Mutating a minibinder against a DUF3127 protein

The surface covered by the binder lay mostly on the strands of a DUF3127 domain-containing protein from Bacteroidota. It offered exposed tryptophans and tyrosines among charged side chains, along with the target's C-terminal tail. The binder, a helical protein of 93 residues, met it mainly with its first two helices. All structures and outcomes described here were computed, so they are plausible predictions that no measurement has confirmed.

Target sequence: MALEIEGILQQVLPEVNGTSKTGNPWVKQDFVIETTEDQYPKKVNFSLWGDKVADFKQYTTGDKIKVSFNLESREYNGRWYTEARAWKVELVDNNGFVGGAGNQSSDIPSIPASPLLPSDNGTDDLPF

Starting binder: SEEELMREADQEIARMIFLAEILAEDYGPDMTPAELEELRDYYADMMAVASNRNLSPREKLAEARRIFREFDRWSKRALARIERLRARRRRSQ

A model of the two together, with the target as the first chain:
Amino acid sequence: MALEIEGILQQVLPEVNGTSKTGNPWVKQDFVIETTEDQYPKKVNFSLWGDKVADFKQYTTGDKIKVSFNLESREYNGRWYTEARAWKVELVDNNGFVGGAGNQSSDIPSIPASPLLPSDNGTDDLPF
Amino acid sequence: SEEELMREADQEIARMIFLAEILAEDYGPDMTPAELEELRDYYADMMAVASNRNLSPREKLAEARRIFREFDRWSKRALARIERLRARRRRSQ
Repeated sequence: MALEIEGILQQVLPEVNGTSKTGNPWVKQDFVIETTEDQYPKKVNFSLWGDKVADFKQYTTGDKIKVSFNLESREYNGRWYTEARAWKVELVDNNGFVGGAGNQSSDIPSIPASPLLPSDNGTDDLPF
Repeated sequence: SEEELMREADQEIARMIFLAEILAEDYGPDMTPAELEELRDYYADMMAVASNRNLSPREKLAEARRIFREFDRWSKRALARIERLRARRRRSQ
């Protein structure tokens, strides 16, 4: 069964990109939604990778979107870590129709990532 | 099938990226600049595999497995050094 959740796009974190040593580009986009289907709304962070990031640029904060994702946890040194990796995003309008067209905004908020590691050089936008 | 290969490649990629992020969070403060650069290089290499539209599913899986194997060997050496550092710090108290 596919995992899906609807919510209001609350935050679009800065796009992270770079180039491998062999010159191959990469890109990652994190974003946060606030759920609309719970009595107590919750915030959920998702990551998109690669070619799906270009499609995400059509969305802006305030949009109601449906996110299809993979949820996986891994244990490392006695701690459990969980990731939510998005693989599809769709616009949900006030009528409940899913659409990906016509929602353009120059006011995409950019909030600097708060990496736990220092960035020593003017290198690629790595999260560490 | 090609769908299974792509799914398997995506899983290998996600697994290594997740481990790299965990290592950066938990062990990054004790890494040398060279170790941190190596960690960033592995991360970039695997993310580039994820972003490369020119790889067939079989090629993507092969590349993901190769990078993950190299990362695993490297990370074990880095963590062994860090564990020795942490043990020394405990003795100095």

Each mutant was made from, and compared with, the best design at that point, called the parent sequence.

The first mutant had tyrosine in place of Ser51, a residue on the binder's second helix that rested against target Trp26. It ranked worse than the parent sequence, and its placement on the target was uncertain. The large, rigid ring may not have fitted there.

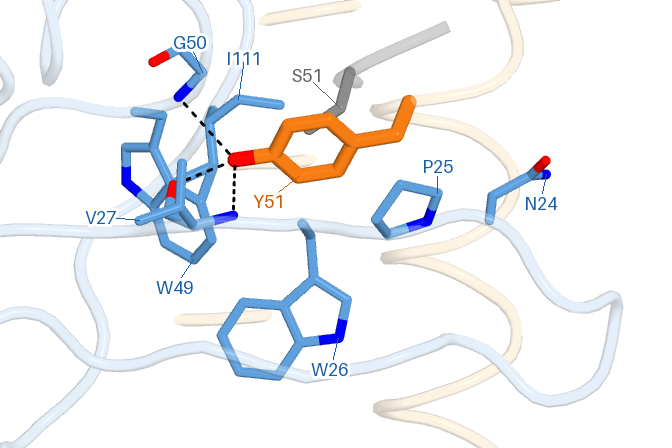
Tyrosine (orange) in place of binder Ser51 (gray), with target residues including Trp26, Val27 and Trp49 in blue. Only one of the repeated predictions is pictured each time, with dashes for its possible hydrogen bonds; the text goes by what most predictions agree on, which may be fewer bonds.

Glutamine in place of Tyr43, also on the second helix, removed a ring that touched target Trp26 and the tail residues Leu126, Pro127 and Phe128. This was predicted to weaken binding. No reliable arrangement of the complex emerged, perhaps because glutamine could not bridge those nonpolar groups as the ring had.

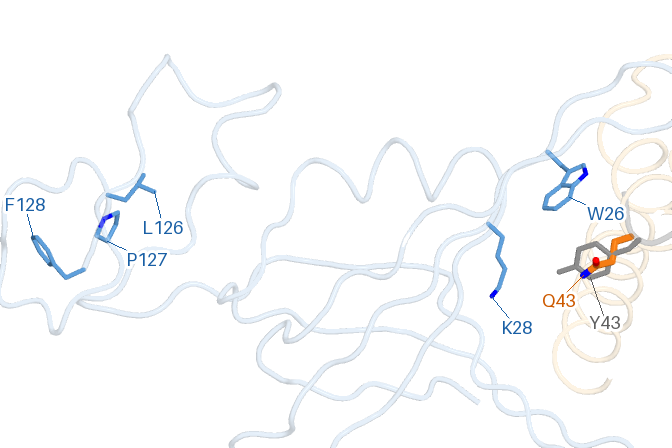
Glutamine in place of Tyr43, with target Trp26, Lys28, Leu126, Pro127 and Phe128.

On the binder's first helix, Ile22 lay against target Tyr76 and Tyr81. With aspartate in its place, the mutant scored below the parent sequence and could not be positioned with confidence. Holding a negative charge against aromatic rings, away from water, was probably costly.

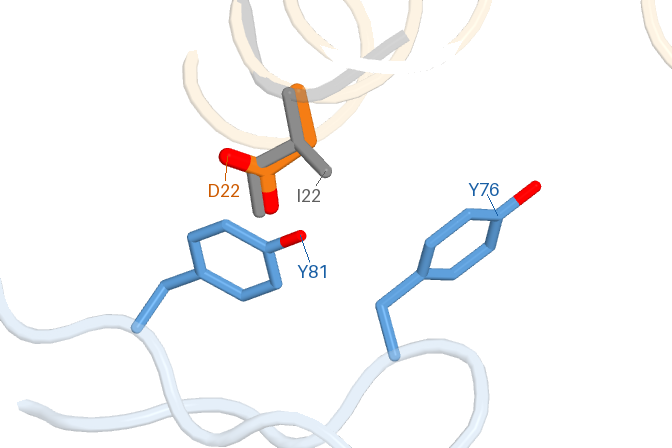
Aspartate in place of Ile22, overlaid on the earlier design's pose, with target Tyr76 and Tyr81.

Aspartate in place of Glu21 shortened a first-helix side chain that formed a salt bridge with target Lys28. The mutant ranked worse. Its pose was unreliable, but since the charge was unchanged, a loss of reach toward the lysine was a reasonable guess.

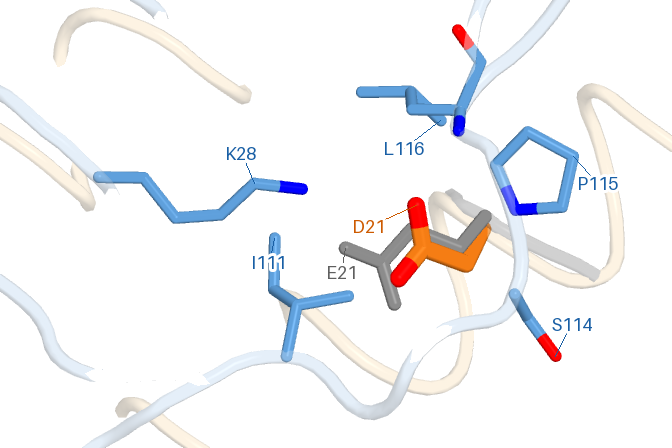
Aspartate in place of Glu21, with target residues including Lys28, Pro115 and Leu116.

One turn along, aspartate in place of Glu25 made the same exchange at a residue with no consistent target contact. The ranking hardly moved. Binder Leu79 settled against target Tyr76, but the aspartate found no steady partner, so length probably mattered little here.

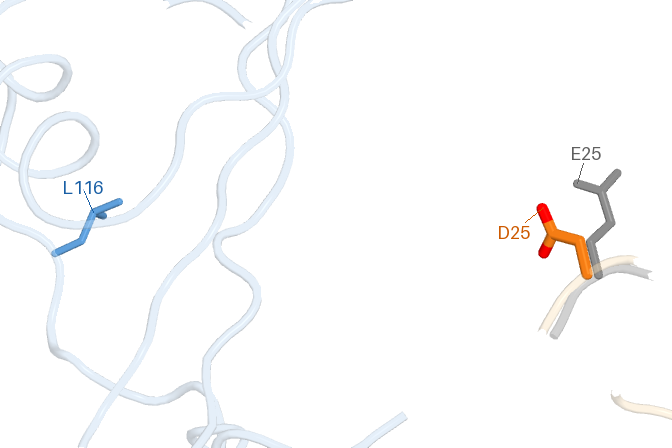
Aspartate in place of Glu25, with target Leu116.

The next mutant carried isoleucine in place of Leu79, a third-helix residue that only grazed target Tyr76. It scored about level with the parent sequence. Isoleucine made the same glancing contact, apparently too slight for side-chain shape to count.

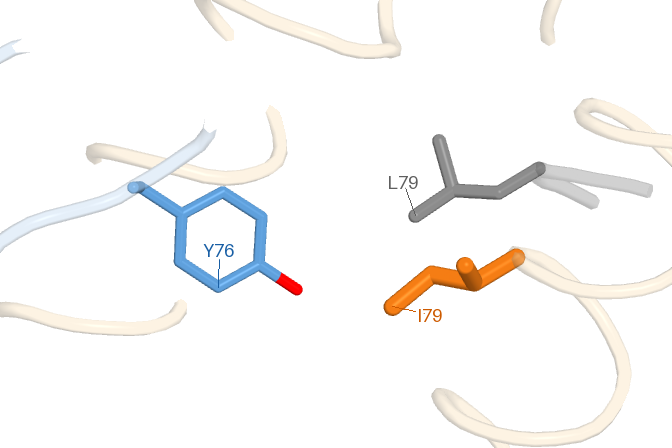
Isoleucine in place of Leu79, with target Tyr76.

Isoleucine in place of Leu39 altered a second-helix residue that leaned on target Phe128. Predicted binding was essentially unchanged. The contact survived, suggesting that either hydrophobic side chain could serve.

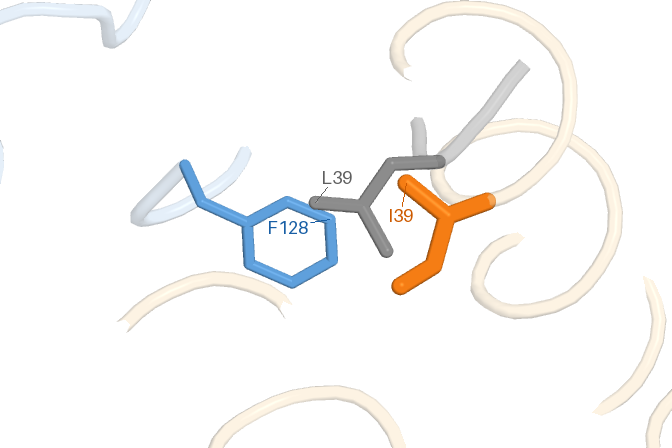
Isoleucine in place of Leu39, with target Phe128.

Glutamate in place of Arg40 reversed the charge of the neighboring residue, which touched target Leu126 and Phe128 and hydrogen-bonded to the latter's backbone. This mutant ranked about the same as the parent sequence. Several contacts with the tail's end disappeared, while the glutamate lay against target Leu116, so a rearranged tail may have compensated.

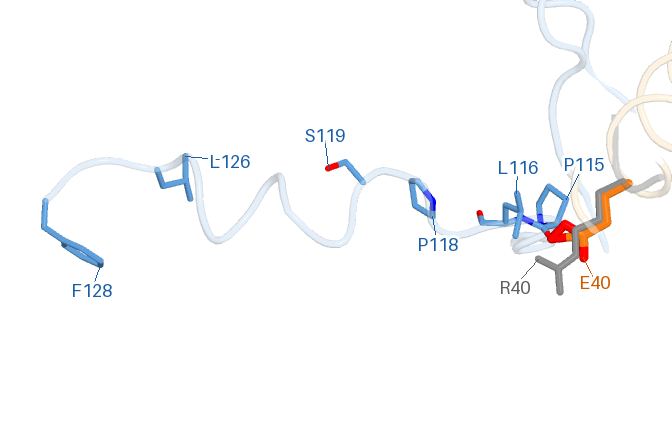
Glutamate in place of Arg40, with target residues including Leu116, Leu126 and Phe128.

Glutamate in place of Gln11 added a charge at a first-helix position that lacked a steady target partner. It made no appreciable difference to the ranking, probably because the glutamate also stayed unengaged.

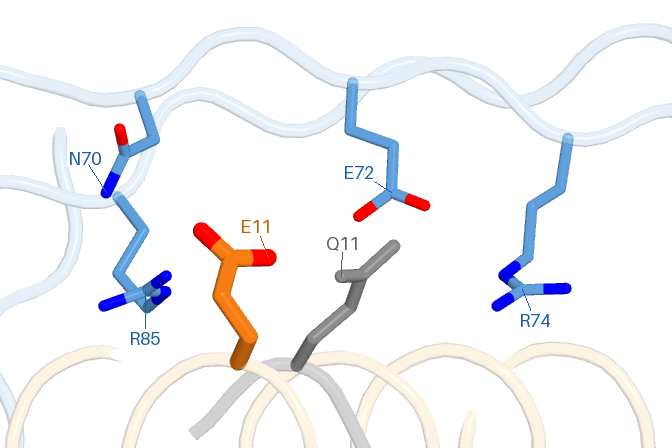
Glutamate in place of Gln11, with target Asn70, Glu72, Arg74 and Arg85.

On the binder's second helix, Ala44 touched target Trp26. Aspartate in its place was predicted to strengthen binding, and the mutation was carried forward. The aspartate hydrogen-bonded to Trp26 and reached target Thr19, while binder Asp45 gained a hydrogen bond to the backbone of target Lys21. Tryptophan's ring NH is a good partner for a carboxylate, and these gains plausibly outweighed the contacts lost by binder Ile13 and Arg40.

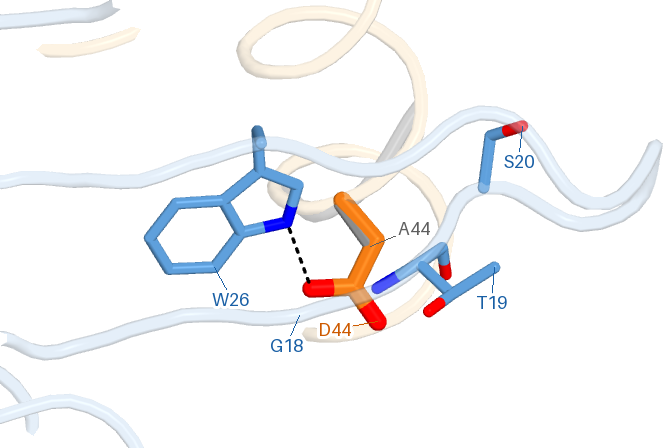
Aspartate in place of Ala44, with target Gly18, Thr19, Ser20 and Trp26.

Aspartate in place of Arg15 changed a first-helix residue whose positive charge sat close to that of target Arg74. The mutant scored above the parent sequence and succeeded it, now carrying Asp15 and Asp44. Asp15 formed a salt bridge with Arg74, and binder Gln11 gained a hydrogen bond to target Glu72. Turning repulsion into attraction was the likely benefit.

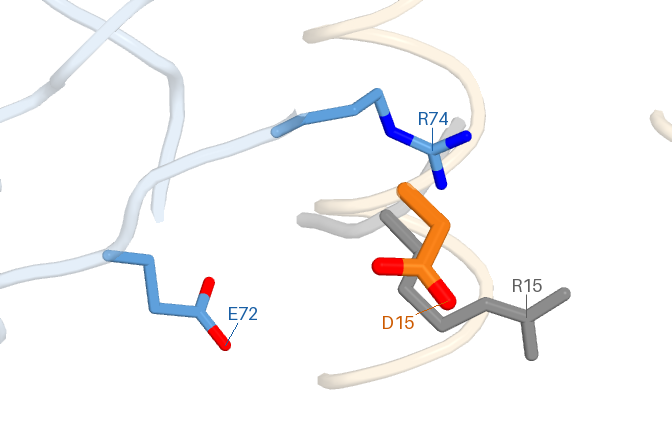
Aspartate in place of Arg15, with target Glu72 and Arg74.

Isoleucine in place of Asp15 then put a nonpolar group where that salt bridge had been. The result ranked worse. Isoleucine still touched target Arg74 but could not pair with its charge, and the hydrogen bond from binder Gln11 was lost. Aspartate therefore seemed to offer more than relief from repulsion.

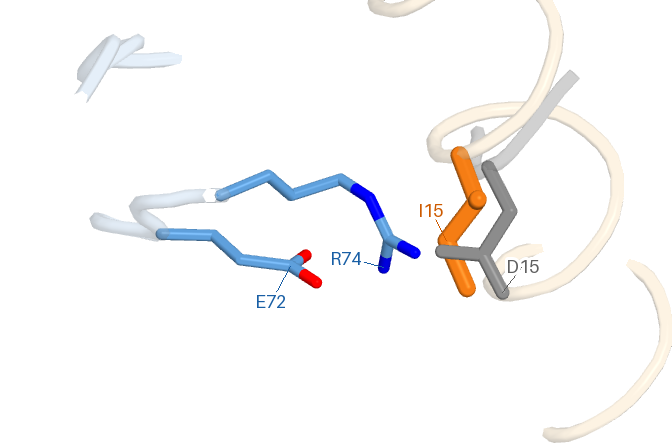
Isoleucine in place of Asp15, with target Glu72 and Arg74.

By now, binder Arg40 hydrogen-bonded to the backbone of target Asn17 and touched target Phe128. Alanine in its place was predicted to weaken binding. It made no lasting contact, and binder Leu39 and Tyr43 both lost hold of Phe128. Since glutamate had been tolerated in an earlier parent sequence, length may have mattered more than charge here.

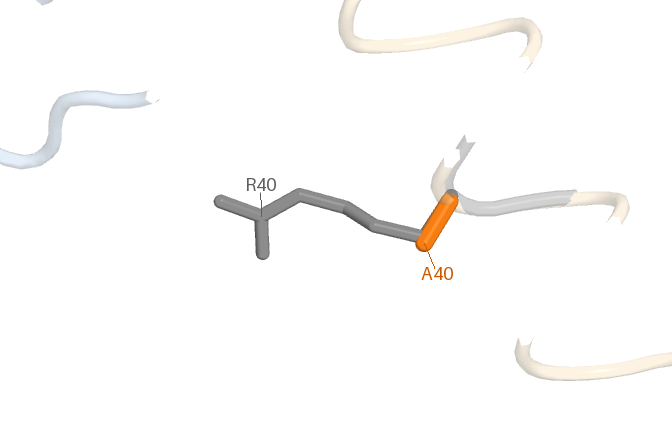
Alanine in place of Arg40, with the old binder overlaid on the new pose.

Glutamine in place of Ser51 lengthened the small polar side chain beside target Trp26. This mutant ranked far better and became the parent sequence, keeping both earlier aspartates. Gln51 touched target Trp26 and Gly50 and hydrogen-bonded to the backbone of target Val27. Its slim, flexible amide probably reached a partner too distant for serine, without tyrosine's bulk. The binder also shifted, bringing its Phe18 onto target Tyr76 and its Glu21 onto target Phe128, so the gain may not have been purely local.

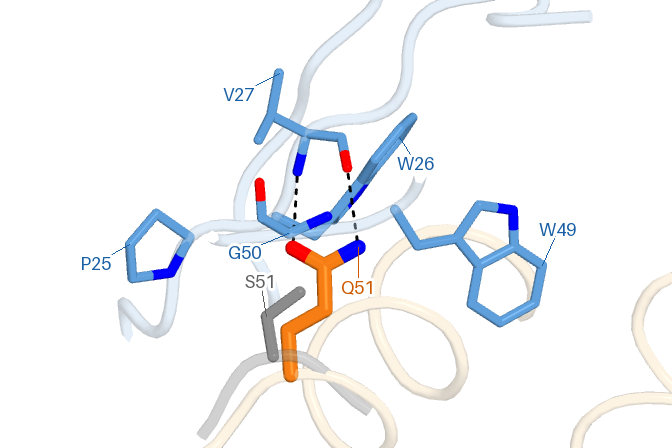
Glutamine in place of Ser51, with target residues including Trp26, Val27 and Gly50.

Alanine in place of Asp44 restored the starting residue where aspartate had touched target Thr19 and hydrogen-bonded to target Trp26. The mutant scored far below the parent sequence. Alanine still met the tryptophan but could not accept its hydrogen bond, supporting the idea that this bond was an important anchor.

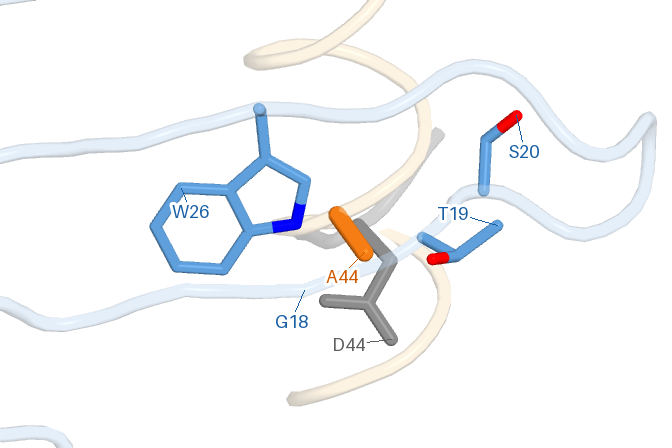
Alanine in place of Asp44, with target Gly18, Thr19, Ser20 and Trp26.

Lysine in place of Tyr42 changed a second-helix residue with no regular target contact. Predicted binding stayed much the same. Some first-helix contacts shifted, but the lysine also remained outside the interface, which probably explained the tolerance.

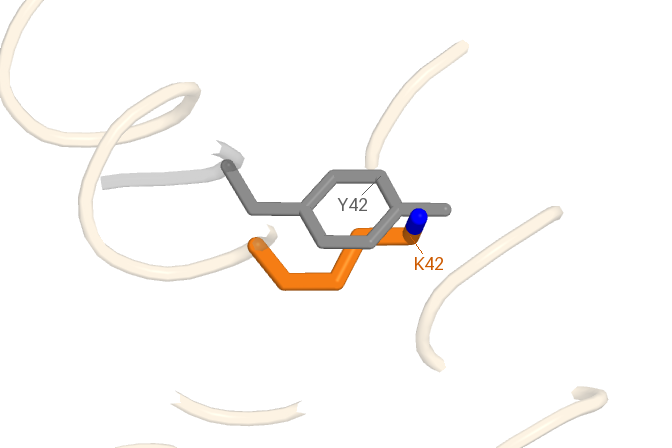
Lysine in place of Tyr42, with no target residue near enough to draw.

Asparagine in place of Ile22 brought a neutral polar group to the position against target Tyr76 and Tyr81. It ranked roughly alongside the parent sequence and was not kept. Asparagine retained only the Tyr76 contact, while binder Asp26 gained a hydrogen bond to that tyrosine. The earlier trouble with aspartate here may thus have come from charge rather than polarity, although the parent sequences differed.

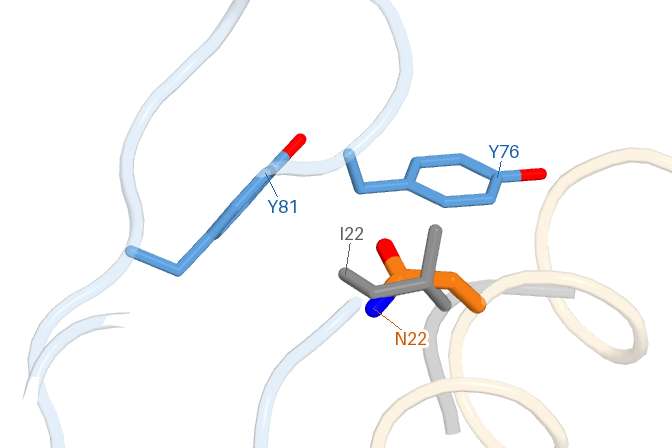
Asparagine in place of Ile22, with target Tyr76 and Tyr81.

Threonine in place of Ala50 enlarged a second-helix residue that sat against target Trp49. This mutant scored below the parent sequence. Threonine kept the contact, but binder Ile13 lost its own with Trp49, and binder Phe18 left target Tyr76. The branched side chain may have crowded the site or suited the helix less well.

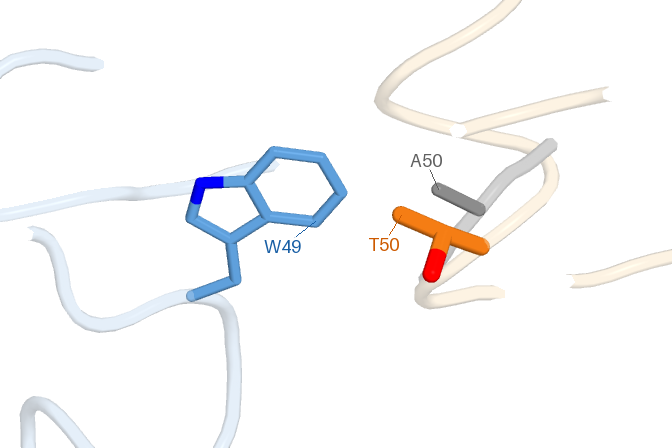
Threonine in place of Ala50, with target Trp49.

The best design overall had aspartate in place of Arg15, aspartate in place of Ala44 and glutamine in place of Ser51. It ranked far better than the starting binder, and its interface was predicted with confidence.

Final binder: SEEELMREADQEIADMIFLAEILAEDYGPDMTPAELEELRDYYDDMMAVAQNRNLSPREKLAEARRIFREFDRWSKRALARIERLRARRRRSQ

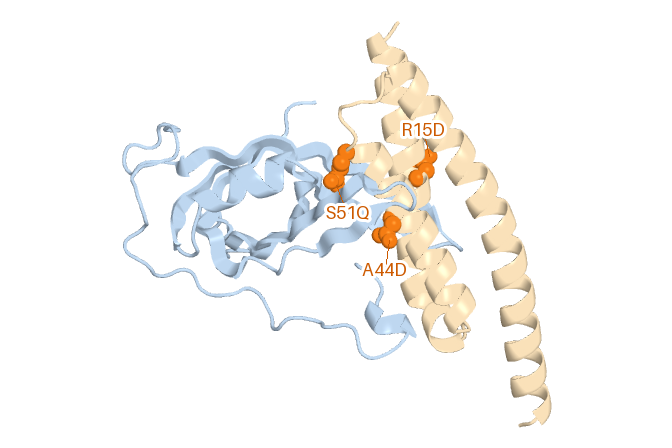
The final complex, with the target pale blue, the binder pale orange and the side chains that differ from the start as orange spheres.

The predictions favored a binder that covered the target's aromatic residues and added well-placed polar partners. In the final model, binder Ile13, Ile17, Met47 and Ala50 surrounded target Trp49, while binder Phe18, Leu19 and Ile22 covered the patch around target Tyr76, although most of these positions were never varied. The clearest preferences in the binder were for aspartate at 15 opposite target Arg74, aspartate at 44 to accept a hydrogen bond from target Trp26, and glutamine at 51 to reach the backbone of target Val27.

Elsewhere on the binder, the predictions favored keeping an aromatic ring at 43, the full reach of glutamate at 21, a long side chain at 40 and a small one at 50. Positions 11, 25, 39, 42 and 79 tolerated the one mutation tried at each. The choices to avoid, by these predictions, were a positive or nonpolar residue at 15, a negative charge at 22, alanine at 40 or 44, a branched residue at 50 and a bulky ring at 51.